Q: The target is probable peroxygenase 7 from Arabidopsis thaliana: MSHQTVALASKAKSPKPKRGKLDKEKMTALEKHVSFFDRNKDGTVYPWETYQGFRALGTGRLLAAFVAIFINMGLSKKTRPGKGFSPLFPIDVKNSHLCMHGSDTDVYDDDGRFVESKFEEIFNKHARTHKDALTAEEIQKMLKTNRDPFDITGWLSDYGEWKILHTLAQDKNGLLSEKSVRAIYDGSLFHQLEKKRSSSSSRGKKQKLP

The starting design is an 84-residue minibinder: ELPAEIEVADLAAAFADLALALGEKAETGVYSDDDLREVLRVVVAIFYAYSYLVDHGDTSPESLRAIRRFIEDGIAFMRRLLAQ

How does it sit?

A: Two helices form the interface. Helix 1 crosses the target's Trp155, Tyr159 and Phe70, with salt bridges to Arg147 and Lys163. Helix 2 covers a hydrophobic stretch including the target's Phe66, Ile69, Met73 and Phe85. All structures and outcomes here come from computation, not measurement.

Q: What about mutating binder leucine 22 to lysine and glycine 23 to methionine?

A: Both originals graze the target's Leu62, and Gly23 also Leu63 and Phe66. The design ranks far below the start. Met23 rests on Leu62 and Phe66, Lys22 finds no steady partner, and binder Glu27 loses its hydrogen bond. Either charge or bulk could upset this nonpolar patch.

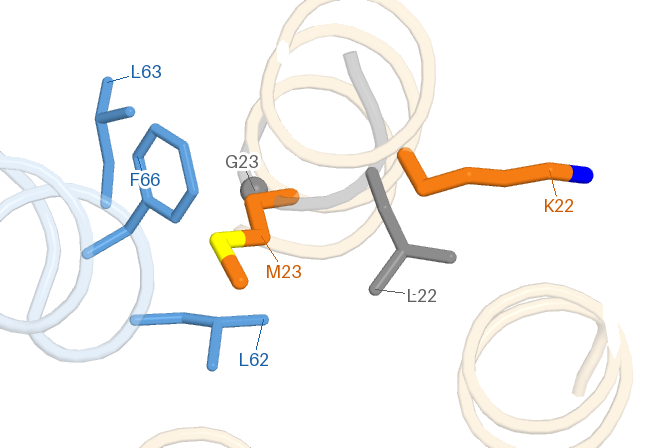
Leucine 22 to lysine and glycine 23 to methionine, old side chains gray and new orange, with target Leu62, Leu63 and Phe66 in blue. Throughout, dashed lines are the polar contacts of just the one model drawn; the text counts only contacts that most of the models share.

Q: And alanine 19 to valine, leucine 22 to methionine and leucine 40 to valine?

A: Ala19 and Leu40 lie against the target's Phe66, while Leu22 skims Leu62. The trio is predicted to be tolerated, with no real gain, so the start stays. Val19 reaches target Phe66 and Phe70, while Met22 and Val40 make only light contact. Keeping all three hydrophobic probably limits the disturbance.

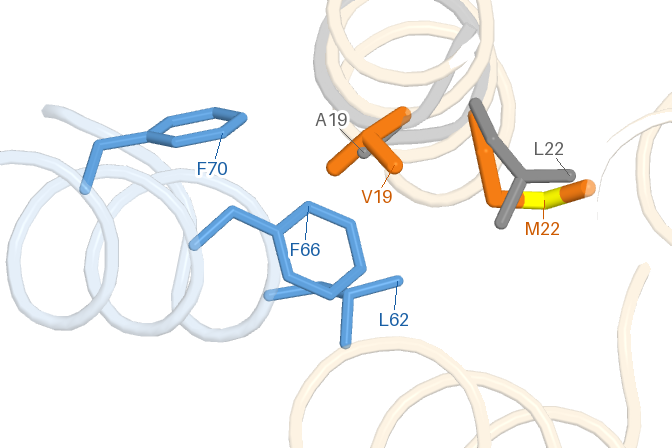
Alanine 19 to valine and leucine 22 to methionine, with target Leu62, Phe66 and Phe70.

Q: How does alanine 13 to tyrosine fare?

A: Ala13 nestles against the target's Trp155 and Tyr159. This design probably ranks lower. Tyr13 keeps both partners and adds Lys144, but the binder shifts, losing its salt bridge to target Lys163 and hydrogen bond to Gly60. The ring may be too large for the original fit.

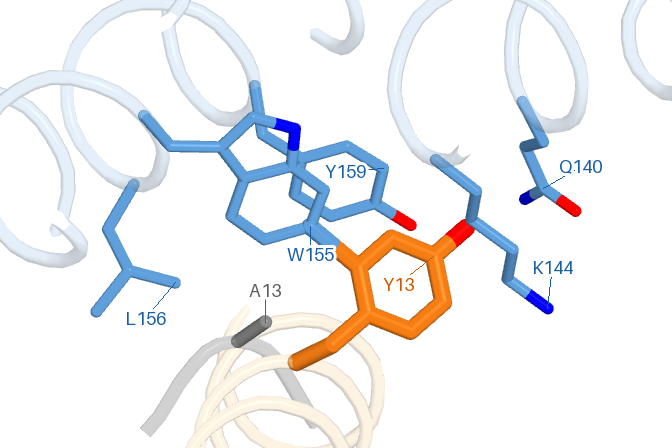
Alanine 13 to tyrosine, with target Lys144, Trp155 and Tyr159.

Q: What about glutamate 27 to histidine?

A: Glu27 hydrogen-bonds to the backbone of the target's Gly60. The mutation is predicted to be severely damaging, and the binder can no longer be placed reliably. The carboxylate may anchor this end of helix 1 in a way histidine cannot.

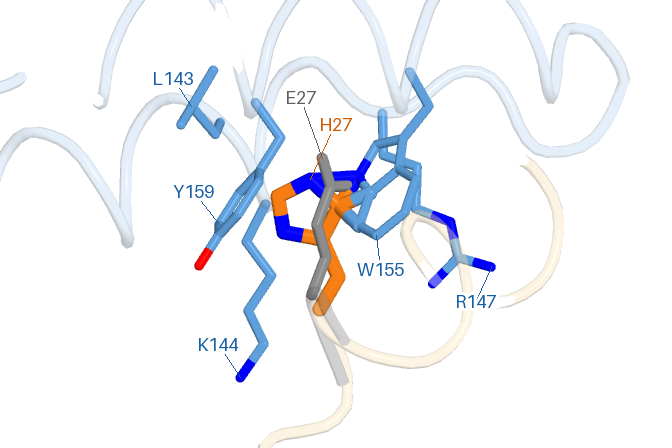
Glutamate 27 to histidine, the old binder overlaid on the new pose, with target Lys144, Arg147 and Trp155.

Q: And glutamate 1 to glycine?

A: Glu1, at the binder's tip, has no lasting target contact. The design ranks higher and becomes the best design so far, carrying Gly1 forward. Glycine has no steady partner here either, so the contacts leave the gain unexplained.

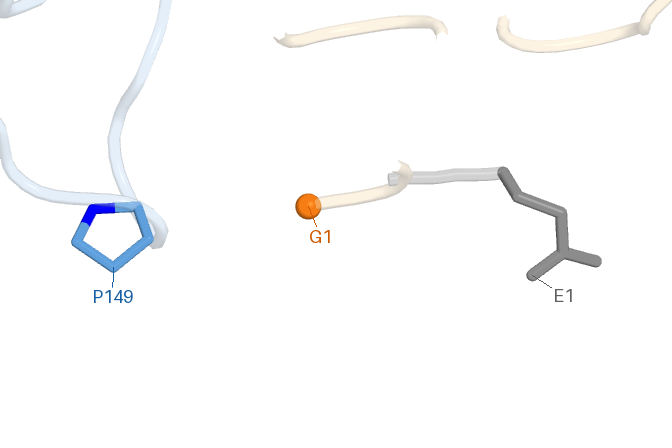
Glutamate 1 to glycine, the old binder overlaid on the new pose, with target Pro149.

Q: What comes of glutamate 5 to phenylalanine with aspartate 17 to tryptophan?

A: Glu5 brushes the target's Ile152, while Asp17 hydrogen-bonds to Tyr159 and pairs with Lys163. This ranks below the best design so far. Phe5 meets target Pro149 and Phe150, and Trp17 meets Gln140 and Tyr159. The added packing may not repay the lost polar bonds, though neither mutation is isolated.

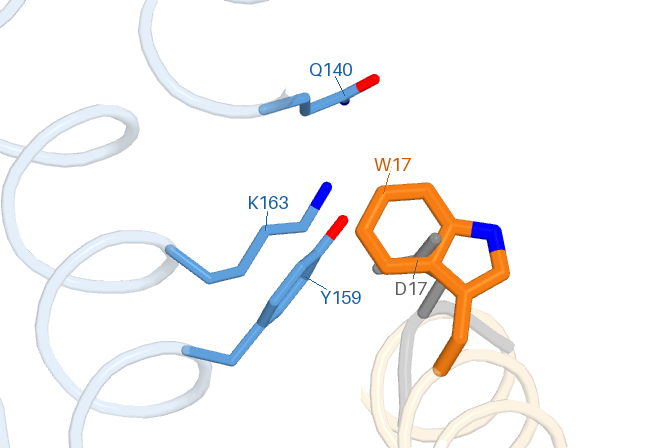
Aspartate 17 to tryptophan, with target Gln140, Tyr159 and Lys163.

Q: How about alanine 13 to methionine with leucine 36 to methionine?

A: Ala13 sits on the target's Trp155 and Tyr159, and Leu36 just reaches Arg61 and Leu62. The pair is predicted to destabilize the complex greatly. Met13 adds target Leu156, which binder Ala12 loses, and Met36 settles on Leu62. Crowding at position 13 would fit the tyrosine result, but Met36 may contribute.

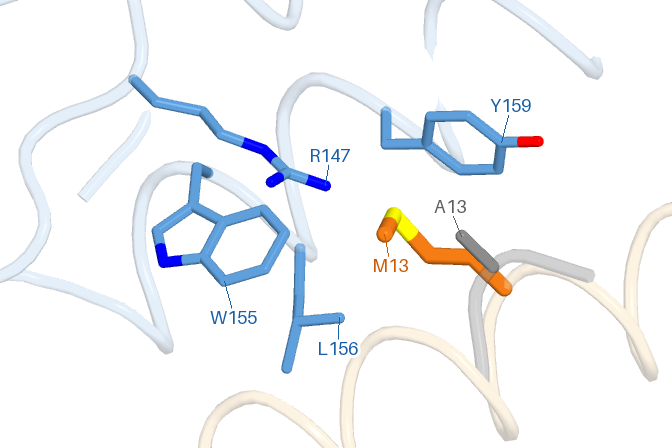
Alanine 13 to methionine, with target Trp155, Leu156 and Tyr159.

Q: And valine 43 to methionine with serine 51 to leucine?

A: Val43 presses on the target's Phe66 and Ile69, and Ser51 lightly meets Met73. The design ranks much lower. Met43 adds target Phe70 and Leu51 leans on Met73, while helix 1 loses contacts with Ile152, Leu156 and Tyr159. Extra bulk on helix 2 may unseat its neighbor.

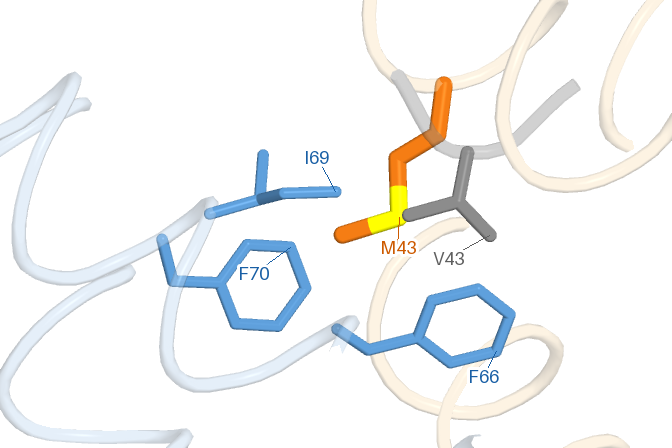
Valine 43 to methionine, with target Phe66, Ile69 and Phe70.

Q: What does aspartate 55 to alanine do?

A: Asp55 only grazes the target's Lys77 in the best design so far, though they form a salt bridge in the starting model. The mutation is predicted to be damaging. Ala55 lies against Lys77 but cannot complement its charge, which may explain the drop.

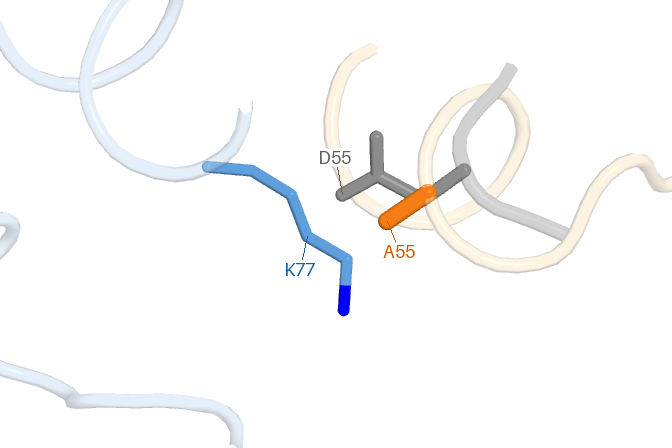
Aspartate 55 to alanine, with target Lys77.

Q: What about glutamate 5 to valine with alanine 19 to aspartate?

A: Glu5 skims the target's Ile152, and Ala19 rests on Phe66. This design ranks far lower, and its placement is too uncertain to read contacts from. Burying a charge against an aromatic patch is a plausible cause, although Val5 cannot be cleared.

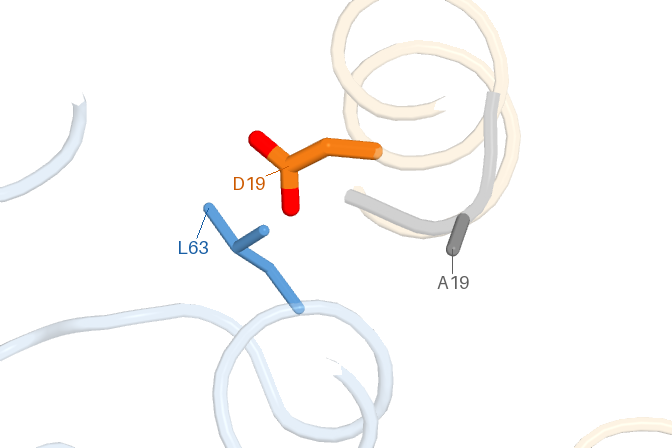
Alanine 19 to aspartate, the old binder overlaid on the new pose, with target Leu63.

Q: And alanine 16 to isoleucine with alanine 49 to asparagine?

A: Neither alanine holds a steady target contact in the best design so far. The pair is predicted to be advantageous, and both mutations carry forward. Ile16 reaches the target's Phe66 and Gly160, binder Leu20 gains target Ile164, and binder Glu24 hydrogen-bonds to Gln170. Asn49 has no lasting target partner, so isoleucine filling a hydrophobic gap is the likelier, though unproven, explanation.

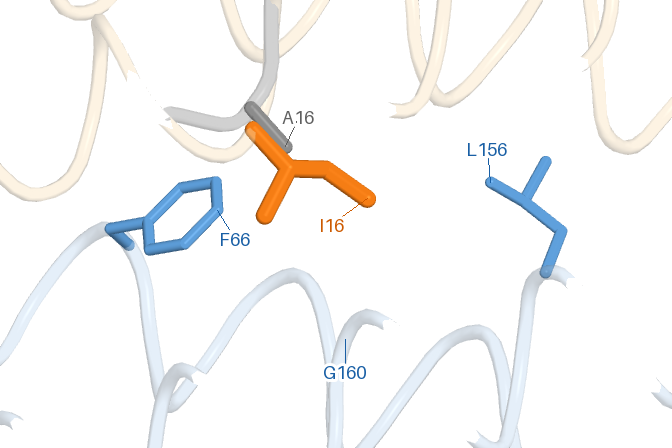
Alanine 16 to isoleucine, with target Phe66, Leu156 and Gly160.

Q: How about aspartate 10 to glutamate, valine 44 to threonine and phenylalanine 47 to serine?

A: Asp10 pairs with the target's Arg147, Val44 touches Ile69, and Phe47 spans Phe66, Ile69, Phe70 and Met73. The design ranks slightly higher, so all three are kept. Glu10 retains the salt bridge and adds target Trp155, while Thr44 and Ser47 make only glancing contact. Binder Phe15 now meets target Phe70. Better helix 1 packing may offset the lost ring, but no single mutation can take the credit.

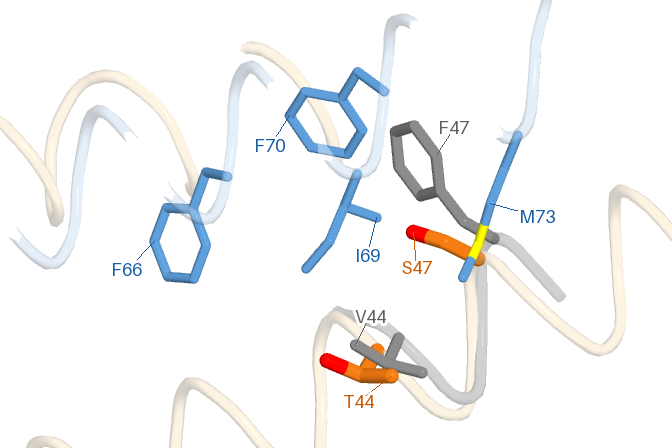
Valine 44 to threonine and phenylalanine 47 to serine, with target Phe66, Ile69, Phe70 and Met73.

Q: What of alanine 9 to tyrosine, alanine 19 to valine and aspartate 55 to tryptophan?

A: Ala9 touches the target's Ile152, Ala19 its Phe66 and Phe70, and Asp55 its Lys77 and Phe85. Together the mutations are predicted to destabilize the complex. Tyr9 packs broadly and hydrogen-bonds to target Arg147, which loses its salt bridge to binder Glu10. Val19 keeps only Phe66, and Trp55 adds target Ser76 and Gly84. Since Val19 is tolerated in another combination, disturbed charge pairing around the two new rings seems the likelier cost.

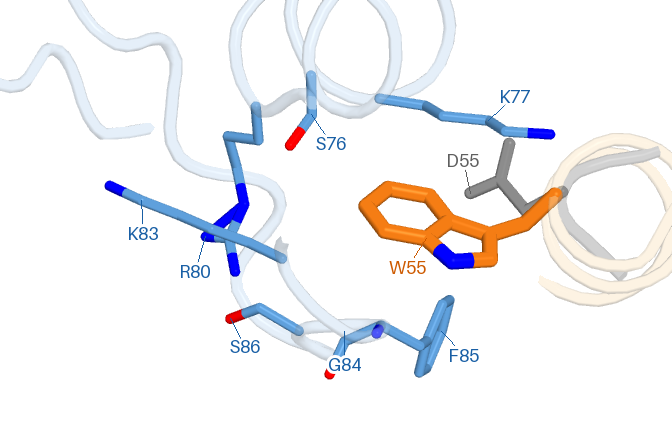
Aspartate 55 to tryptophan, with target Ser76, Lys77, Gly84 and Phe85.

Q: And leucine 22 to lysine by itself?

A: Leu22 lightly brushes the target's Leu62. This ranks far below the best design so far. Lys22 lies against Leu62, while binder Ile6 and Ala9 lose target Ile152. With methionine tolerated here, the position seems to need a nonpolar side chain. Lysine could also account for the earlier drop alongside Met23, leaving that methionine's effect unknown.

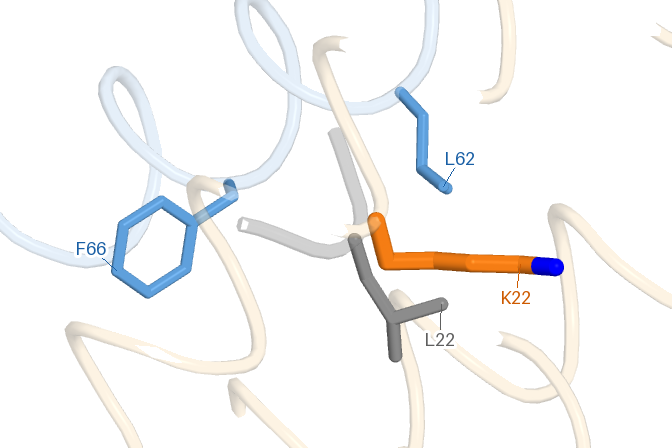
Leucine 22 to lysine, with target Leu62 and Phe66.

Q: Which design ranks highest overall?

A: The one combining Gly1, Glu10, Ile16, Thr44, Ser47 and Asn49: GLPAEIEVAELAAAFIDLALALGEKAETGVYSDDDLREVLRVVTAISYNYSYLVDHGDTSPESLRAIRRFIEDGIAFMRRLLAQ

It ranks far above the start, and its interface is predicted with confidence.

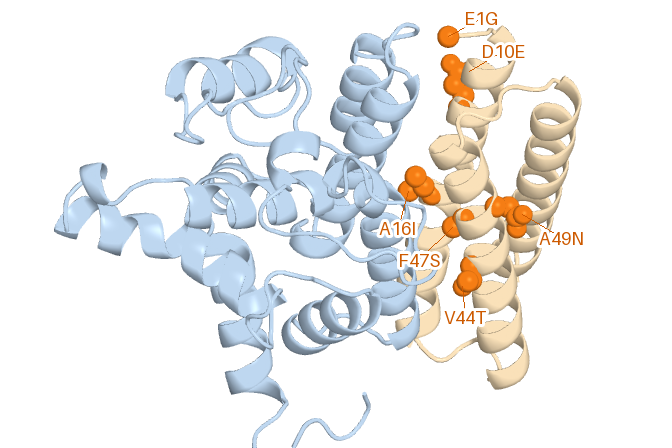
The whole final complex, target pale blue and binder pale orange, with side chains that differ from the start as orange spheres.

Q: What does this target want from a binder?

A: The predictions favor a hydrophobic center on helix 1, with Phe15, Ile16, Ala19 and Leu20 covering the area around the target's Phe66 and Phe70. Helix 2 adds Val39, Leu40 and Val43 against Phe66, and Tyr48 against target Met73, Phe85 and Phe89. Binder position 47 can do without its ring, at least alongside Glu10 and Thr44.

Around that center, they favor acidic binder residues: Glu10 for the target's Arg147, Asp17 for its Tyr159 and Lys163, Glu27 for its Gly60 backbone, and Asp55 near its Lys77. They also favor a small residue at binder position 13 and, for unclear reasons, glycine at 1. They argue against lysine at 22 and, less certainly, against charge at 19 or extra bulk at 43 and 51 together. Larger side chains tend to rank lower when their new contacts come at the expense of the polar anchors.